The target is cytidine deaminase from Bacillota.

Target sequence: MDKWATLYKKAQKEYSPRDVTPFIYAHNVVSALEAEDGKIFTGFCIESCSGVCNLCAERVAALNMFVNSGQTQIKRIITFRDKAPTEKETSSMPCGACREFLMQLDIKNKHTEILVDYEKRKVTTLEQLIPNWWGLSR

Starting antibody Fv, with each chain numbered sequentially: VH: QITLKESGPTLVKPTQTLTLTCTVSGFYLGKLNMNWIRQPPGKALEWLGVINDKGRALYNAAFMSRLTITKDNSKNQVVLTMNNMDPVDTATYYCARSRPGEHERYLDYWGQGTLVTVSS VL: DIQMTQSPSSLSASVGDRVTITCKASQDIDRLLAWYQQKPGKAPKLLIYDASTRRTGVPDRFSGSGYGTDFTFTISSLQPEDIATYFCQQYYGYPYTFGQGTKLEIK

The two are predicted to dock like this:
């Protein structure tokens, strides 16, 4: 089983959309990442009634990695709702806040592979999603 | 626990105005869409309209001349007003919740419904 | 308006049987279709959304499939508590519309 299939299966286990509290809706977007050492960390979104408190699945997975392993470098990441990523659905790409956070977490994350299409194994990189990032020349 | 409950009159005379209130708990009304649906006895469900998370209402064109949907987030209430009631409007009326996202607008929680009979 | 044509209108089956209900949309609705269960005297209850995704807490015997215009709802092994009317509903476009319902009874 290739690494993308393993990541997909681990993220899929976190998918369970539900109202956790009157203020929090969670588990409707899930993510799994492979750290530099090959360890896998998962995350799920936390949608708050206050937008500033929102956490995307990608950031939760990255924090899981950082807190539990001290690592900051990500080899590859998959993110999706109820179905594996397809090229025609762009909702699998990280939001701007997630792109920024991953770049600030470790500059080598510009090379992080992001799955665009599960069946085709089509990938992009974080640097392709955040061109001319302000921190590269500073 | 998420609950929705419809309240209002169960008997209305022809030509009168029906007002139904949906009272919700367990979630913030201001982050969600609220729908009104009815089911005439022995017949299919009919979607009447929705008020979205931003307070804008959309109505089924078949009813839009007679419908108003409003909400008060601070009271956790959504109100349906339907003018010029007729015996054919006899139905069980439901409020139901949906999330505002493009692919999330299925009706995930329903009230128990209230039967409204329109007769002389 | 998008018309949802559901079949059969009624169905009688034995406990343990596989039950299949279909819904056809009058136009392409992608996968934006939900299935509801309505027991006598009760409000509808969401079982399936996005054509095939089971709501948390819904038993595995309930499933859905389809894309575009043709959709199928299946109960893999009918249980006594599954007596109900089942409806499909599209949420692709306003007004949202429902199938006519399938009344399911146990023999």
């Amino acid at each position: 089983m290739d690494k993308w299939a393993t990541l997909y299966k681990k993220a899929q286990k976190e998918y369970s959309p539900r109202d956790v509290t009157p203020f929090i809706y969670a588990h409707n977007v899930v993510s799994a990442l492979e750290a530099e050492d090959g360890k896998i960390f998962t995350g799920f979104c936390i949608e708050s009634c206050s937008g500033v408190c929102n956490l995307c699945a990608e950031r939760v997975a990255a924090l899981n990695m950082f807190v539990n392993s001290g690592q900051t470098q990500i080899k590859r990441i998959i993110t999706f709702r109820d179905k594996a990523p397809t090229e025609k659905e762009t909702s699998s790409m990280p939001c701007g806040a997630c792109r920024e956070f991953l770049m600030q977490l470790d500059i080598k994350n510009k090379h992080t592979e992001i799955l665009v299409d599960y069946e085709k194994r089509k990938v992009t990189t974080l640097e392709q999603l955040i061109p001319n990032w302000w921190g590269l020349s500073r | 626990q998420i609950t929705l409950k419809e309240s209002g009159p169960t008997l209305v005379k022809p030509t009168q105005t029906l007002t139904l209130t949906c009272t919700v708990s367990g979630f913030y009304l201001g982050k969600l869409n609220m729908n009104w649906i009815r089911q005439p006895p022995g017949k299919a469900l009919e979607w009447l309209g929705v008020i979205n998370d931003k307070g804008r209402a959309l109505y089924n064109a078949a009813f839009m001349s007679r419908l108003t949907i409003t909400k008060d987030n601070s009271k956790n209430q959504v109100v349906l007003t339907m003018n010029n009631m007729d015996p054919v409007d006899t139905a069980t009326y439901y409020c139901a919740r949906s999330r505002p996202g493009e692919h999330e607008r299925y009706l995930d929680y329903w009230g128990q419904g209230t039967l409204v009979t329109v007769s002389s | 308006d998008i018309q949802m044509t559901q079949s059969p209108s009624s169905l009688s089956a034995s406990v343990g049987d596989r039950v299949t209900i279909t819904c056809k949309a009058s136009q392409d609705i992608d996968r934006l279709l939900a299935w509801y269960q309505q027991k006598p005297g009760k409000a509808p209850k969401l079982l399936i959304y996005d054509a095939s995704t089971r709501r948390t807490g819904v038993p595995d015997r309930f499933s859905g499939s389809g894309y575009g215009t043709d959709f199928t709802f299946t109960i893999s092994s009918l249980q006594p508590e599954d007596i109900a009317t089942y409806f499909c509903q599209q949420y692709y476009g306003y007004p949202y519309t429902f199938g006519q319902g399938t009344k399911l009874e146990i023999k």

Every structure here comes from a model, and every effect on binding is predicted from those structures rather than measured.

## Light Ser52Arg

Does a long, positive side chain in CDR-L2 help? The variant is light Ser52Arg. The model cannot settle on how the starting design sits against the target, so the serine has no known partners.

The result is a predicted loss. The arginine variant has no reliable placement either, leaving no contacts to explain the difference.

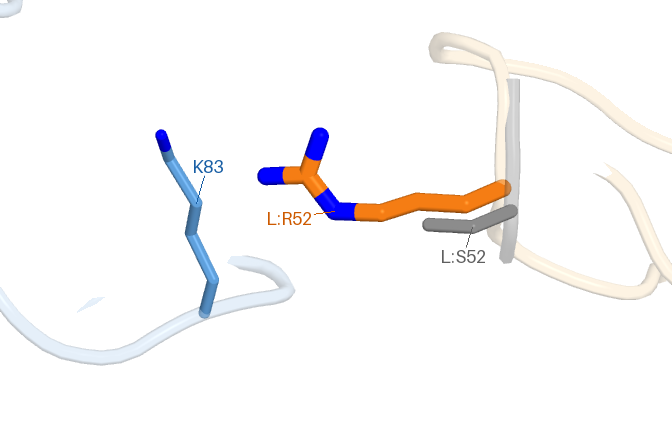
Light Ser52Arg is shown with target Lys83, with the old side chain in gray, the new one in orange and the target in blue. Each close-up shows one of several predicted models, with close polar atoms joined by dashes; a bond that most other predictions lack is treated as absent in the text.

## Heavy Lys31Tyr

What about an aromatic ring in CDR-H1? Heavy Lys31Tyr replaces a flexible, charged residue whose contacts in the starting design are unknown.

Predicted affinity decreases. The complex remains unresolved, so either the missing charge or the added bulk could be responsible.

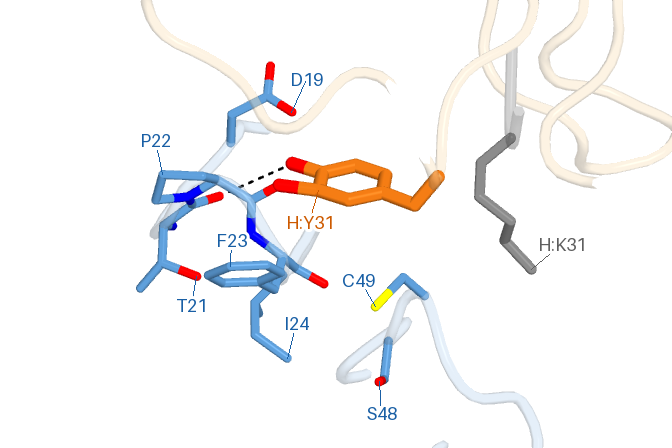
Heavy Lys31Tyr is shown with target residues including Pro22, Phe23, Ser48 and Cys49.

## Heavy Lys31Thr

Would something smaller suit the same position? Heavy Lys31Thr trades the lysine for a short, branched side chain with a hydroxyl.

This variant is inferior to the start by the score, and its placement is still uncertain. With both a large and a small neutral replacement falling short, lysine's charge or flexible reach may be useful here.

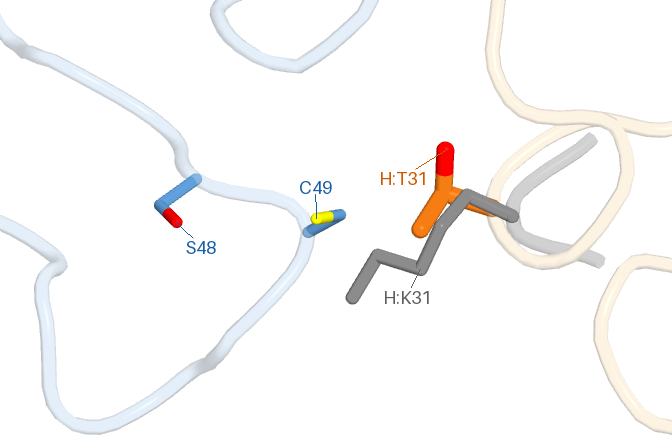
Heavy Lys31Thr is shown with target Ser48 and Cys49.

## Heavy Tyr109Leu

Can the end of CDR-H3 do without a ring? Heavy Tyr109Leu keeps a hydrophobic side chain but removes the aromatic face and hydroxyl of a tyrosine with no established target contacts.

By the model, the variant is less likely to bind. No dependable arrangement of the complex emerges to show why.

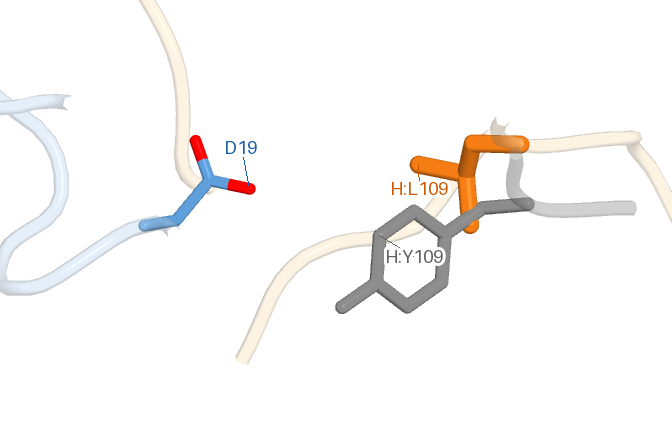
Heavy Tyr109Leu is shown with target Asp19.

## Heavy Arg97Asn

What happens when the base of CDR-H3 loses a positive charge? Heavy Arg97Asn puts a short, neutral amide in place of an arginine whose partners cannot yet be assigned.

The mutation brings a predicted loss. Arginine's length or charge may matter, though the variant's position on the target is too uncertain to tell.

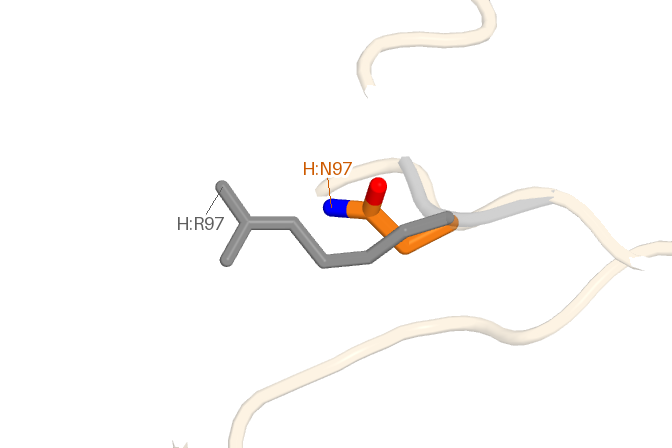
Heavy Arg97Asn is shown with the old binder laid onto the new pose and no target residue close enough to draw.

## Heavy Tyr28Phe

Does a single hydroxyl in CDR-H1 make a difference? Heavy Tyr28Phe removes it and keeps the ring, again at a position with undefined contacts.

Predicted affinity falls. That suggests some role for the hydroxyl, but the model offers no stable complex in which to find its partner.

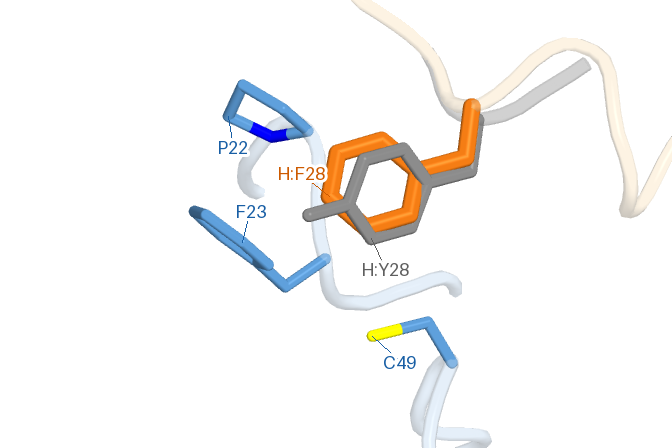
Heavy Tyr28Phe is shown with target Pro22, Phe23 and Cys49.

## Light Thr53Tyr

Would CDR-L2 benefit from more surface? Light Thr53Tyr replaces a compact threonine, its contacts unknown, with a ring that carries a hydroxyl much farther out.

By the score, the variant is inferior to the start. Its docking remains ambiguous, so the cause is unclear.

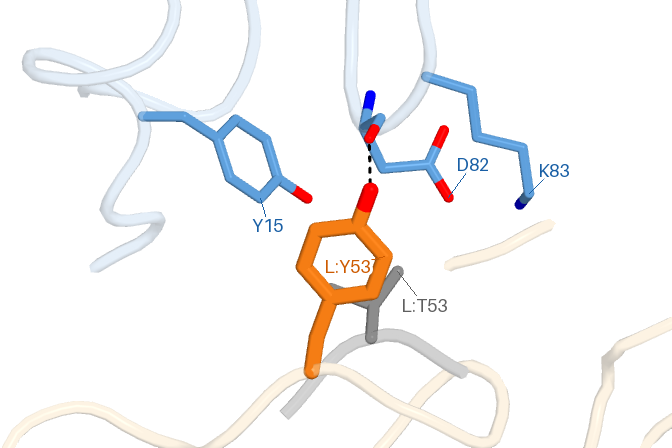
Light Thr53Tyr is shown with target Tyr15, Asp82 and Lys83.

## Heavy Arg99Ala

What does trimming a CDR-H3 side chain do? Heavy Arg99Ala cuts an arginine with no assigned partners back to a methyl group.

The model rates this variant less likely to bind and cannot place it well enough to suggest a reason. The starting design is still the running best.

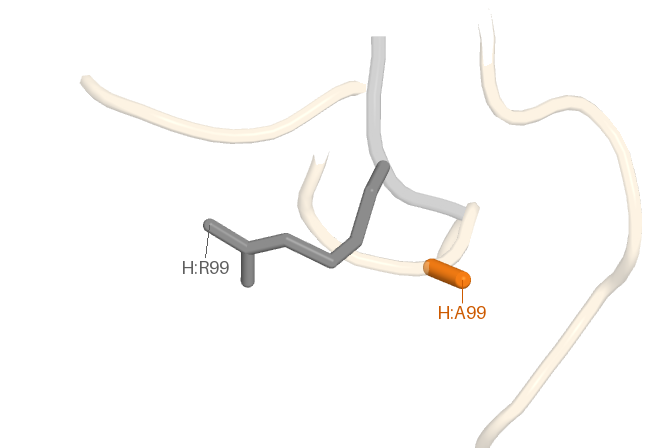
Heavy Arg99Ala is shown with the old binder laid onto the new pose and no target residue within drawing range.

## Heavy His103Tyr

How does a different ring fare in the middle of CDR-H3? Heavy His103Tyr exchanges an imidazole, whose contacts are undefined, for a larger phenol.

This is a predicted gain, and the variant becomes the running best. The antibody now takes a definite position, with heavy Tyr103 resting against target Arg81. A broad aromatic face suits arginine's flat charged group and aliphatic stem, which may help anchor the loop.

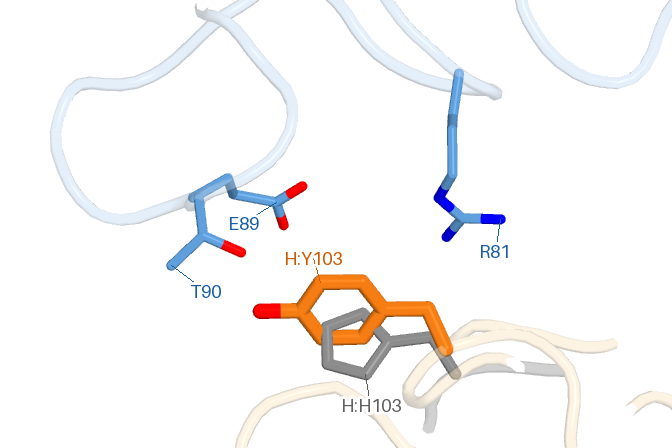
Heavy His103Tyr is shown with target Arg81, Glu89 and Thr90.

## Light Ser52Asp

With heavy Tyr103 carried forward, what does an acid do in CDR-L2? Light Ser52Asp replaces a serine that hydrogen-bonds to target Lys83.

Predicted affinity decreases sharply, and the model no longer finds a trustworthy complex. An acid beside a lysine looks attractive, but target Asp82 and light Asp50 are in the same neighborhood. Since arginine also lost here, albeit in the starting design, the position may prefer a small, neutral hydrogen-bonding group.

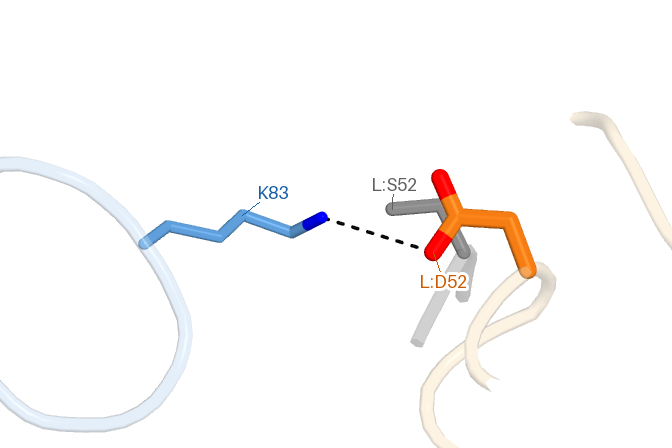
Light Ser52Asp is shown with target Lys83.

## Light Arg31Lys

Is one positive residue as good as another in CDR-L1? Light Arg31Lys changes an arginine that forms salt bridges with target Asp82 and Glu89. That arginine also lies against target Lys83, close to the positive charges of both Lys83 and target Arg81.

The variant is far inferior by the score, and its placement becomes uncertain. Lysine keeps the charge, so the likely difference is arginine's longer reach and broad guanidinium group, which can engage both acids at once.

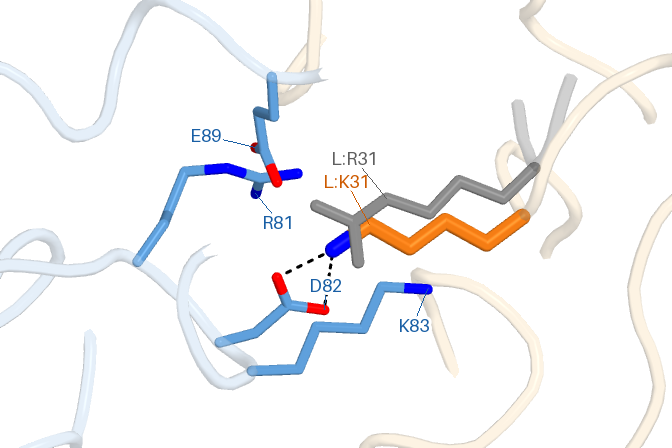
Light Arg31Lys is shown with target Arg81, Asp82, Lys83 and Glu89.

## Heavy Gly101Asp

What if the glycine in CDR-H3 acquires a side chain? Heavy Gly101Asp adds an acid at a position that makes no consistent contact with the target.

Predicted affinity increases, and the mutation joins heavy Tyr103 in the running best. The aspartate has no steady partner in this model either, but its neighbors shift. Heavy Glu104 gives up a hydrogen bond to target Asn28 and instead hydrogen-bonds to and leans on target Tyr25, while heavy Arg99 loses a salt bridge to target Glu47. The benefit may be indirect, through a change in the loop's shape or flexibility.

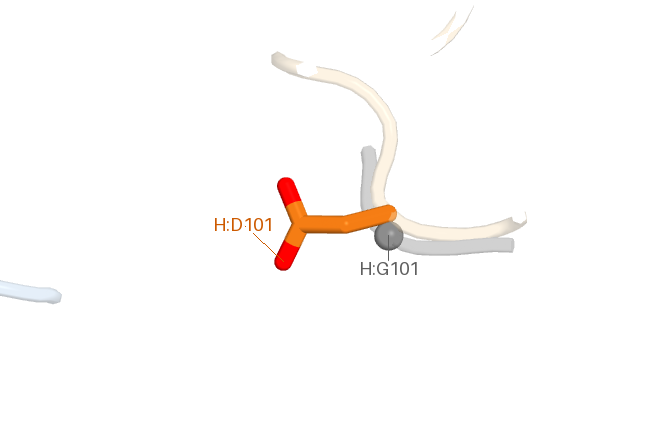
Heavy Gly101Asp is shown with no target residue near enough to draw.

## Light Arg31Phe

Could a ring take over the arginine's job in CDR-L1? Light Arg31Phe replaces a residue that, in the running best, lies along target Lys83 and forms a salt bridge with target Glu89.

The answer is a large predicted loss, with no clear binding orientation. Phenylalanine offers surface but cannot pair with an acid. Together with the lysine variant, this suggests that neither bulk nor charge alone can stand in for arginine.

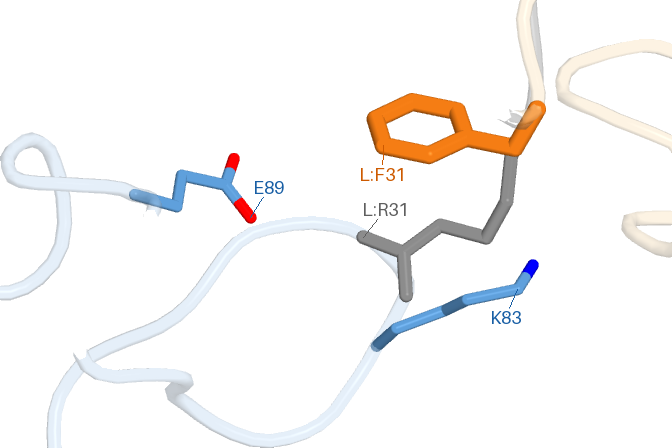
Light Arg31Phe is laid onto the earlier design's pose, with target Lys83 and Glu89 drawn.

## Heavy Glu104Gln

Does this CDR-H3 glutamate need its charge? Heavy Glu104Gln neutralizes the side chain that touches and hydrogen-bonds to target Tyr25, while keeping nearly the same shape.

By the model, the variant is far less likely to bind, and the complex loses its definition. The carboxylate may be the better acceptor for the tyrosine hydroxyl, and its charge probably complements nearby target Arg81.

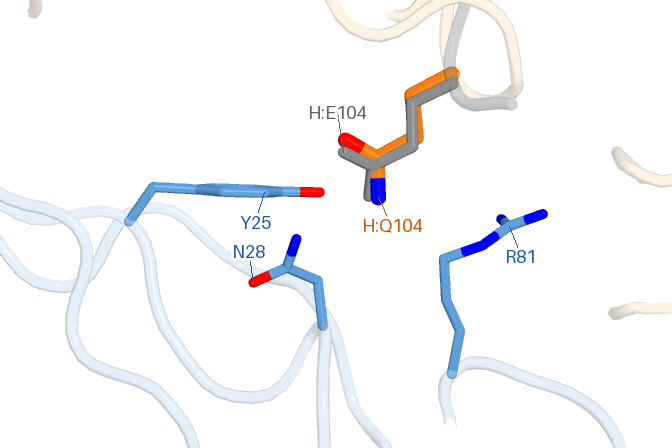
Heavy Glu104Gln is shown with target Tyr25, Asn28 and Arg81.

## Heavy Tyr103Gln

Would a flexible polar side chain serve beside target Arg81? Heavy Tyr103Gln replaces the ring that rests on that arginine with an amide.

Predicted affinity drops steeply, and the antibody can no longer be placed reliably. Tyrosine has now outperformed both histidine and glutamine, which points to a large aromatic surface as the useful feature.

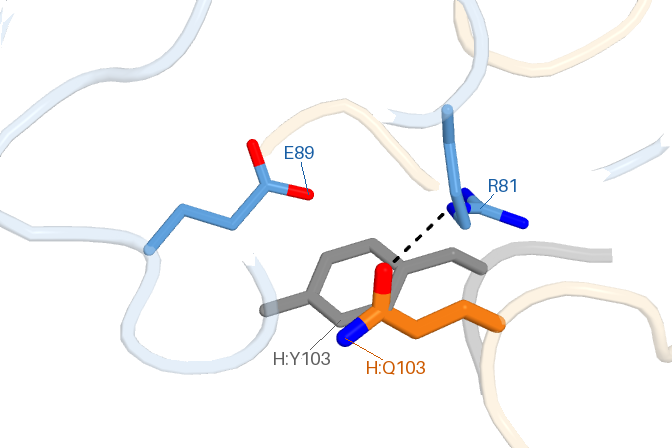
Heavy Tyr103Gln is shown with target Arg81 and Glu89.

## Heavy Arg97Lys

Can lysine supply the charge at the base of CDR-H3? Heavy Arg97Lys alters a residue that now forms a salt bridge with target Asp19.

The predicted loss is large, and no well-defined complex survives. Asparagine also fell short here in the starting design, so the pairing probably depends on arginine's reach and hydrogen-bonding geometry as well as its charge.

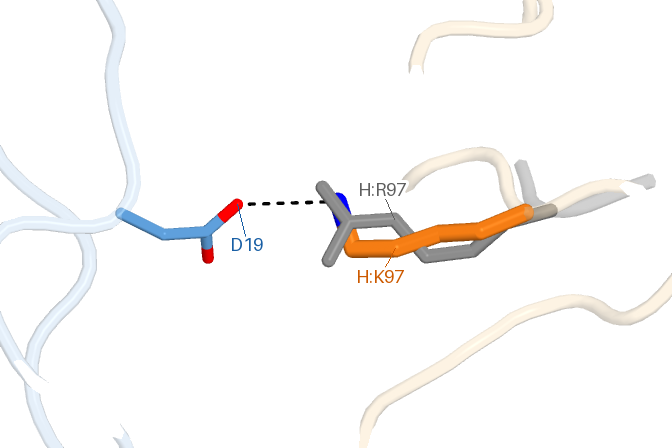
Heavy Arg97Lys is shown with target Asp19.

## Light Asp50Asn

What happens when an acid with mixed neighbors turns neutral? Light Asp50Asn changes a CDR-L2 aspartate that makes a salt bridge and a backbone hydrogen bond with target Lys83, while pressing against the like-charged target Asp82.

The variant is superior by the score and becomes the running best. Light Asn50 stays against target Asp82 and now hydrogen-bonds to it. Its links to target Lys83 disappear, as does a hydrogen bond from light Thr53 to that lysine. Elsewhere, heavy Tyr103 gains contact with target Glu89, heavy Glu104 recovers its hydrogen bond to target Asn28, and light Asp30 comes close to the like charge of target Glu89. Turning a repulsion between acids into a hydrogen bond plausibly outweighs the costs.

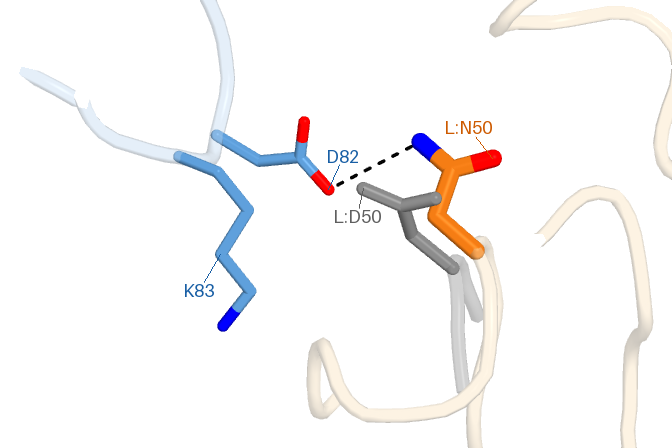
Light Asp50Asn is shown with target Asp82 and Lys83.

## The design and its interface

The best design overall carries heavy His103Tyr, heavy Gly101Asp and light Asp50Asn. It shows a large predicted gain over the start, though confidence in its modelled interface is only moderate.

Final sequence: VH: QITLKESGPTLVKPTQTLTLTCTVSGFYLGKLNMNWIRQPPGKALEWLGVINDKGRALYNAAFMSRLTITKDNSKNQVVLTMNNMDPVDTATYYCARSRPDEYERYLDYWGQGTLVTVSS VL: DIQMTQSPSSLSASVGDRVTITCKASQDIDRLLAWYQQKPGKAPKLLIYNASTRRTGVPDRFSGSGYGTDFTFTISSLQPEDIATYFCQQYYGYPYTFGQGTKLEIK

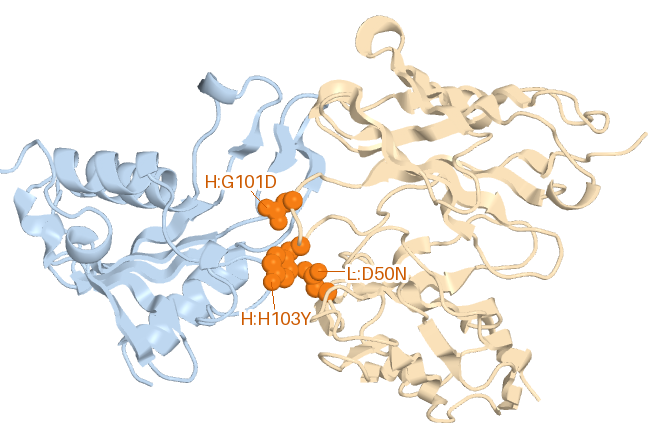
The whole final complex is shown with the target in pale blue, the binder in pale orange and the side chains that differ from the start as orange spheres.

The predictions favor a binder that meets target Arg81, Asp82, Lys83 and Glu89 with closely matched chemistry. In CDR-H3, that means a large aromatic ring at heavy 103, against target Arg81 and Glu89. It also means a glutamate at heavy 104, which hydrogen-bonds to target Tyr25 and Asn28 and pairs with target Arg81. Aspartate is preferred over glycine at heavy 101, and in the final model it too forms a salt bridge with target Arg81, although it had no steady contact when introduced.

On the light chain, the model favors arginine at 31, bridging target Asp82 and Glu89. CDR-L2 does best with compact, neutral hydrogen-bonding residues: light Asn50 and Thr53 for target Asp82, and light Ser52 for target Lys83.

Elsewhere on the target, Asp19 is best met by arginines at heavy 97 and 99, while Cys49 lies against heavy Tyr28 and Lys31. The evidence for heavy 28, 31 and 99 and light 53 is weaker, because they were varied only before the complex took shape.

The predictions argue against swapping the salt-bridging arginines at light 31 and heavy 97 for lysine, neutralizing heavy Glu104, removing the ring at heavy 103, or placing charge at light 50 or 52. Where the target's acids and bases sit side by side, they favor a side chain that suits all of its neighbors.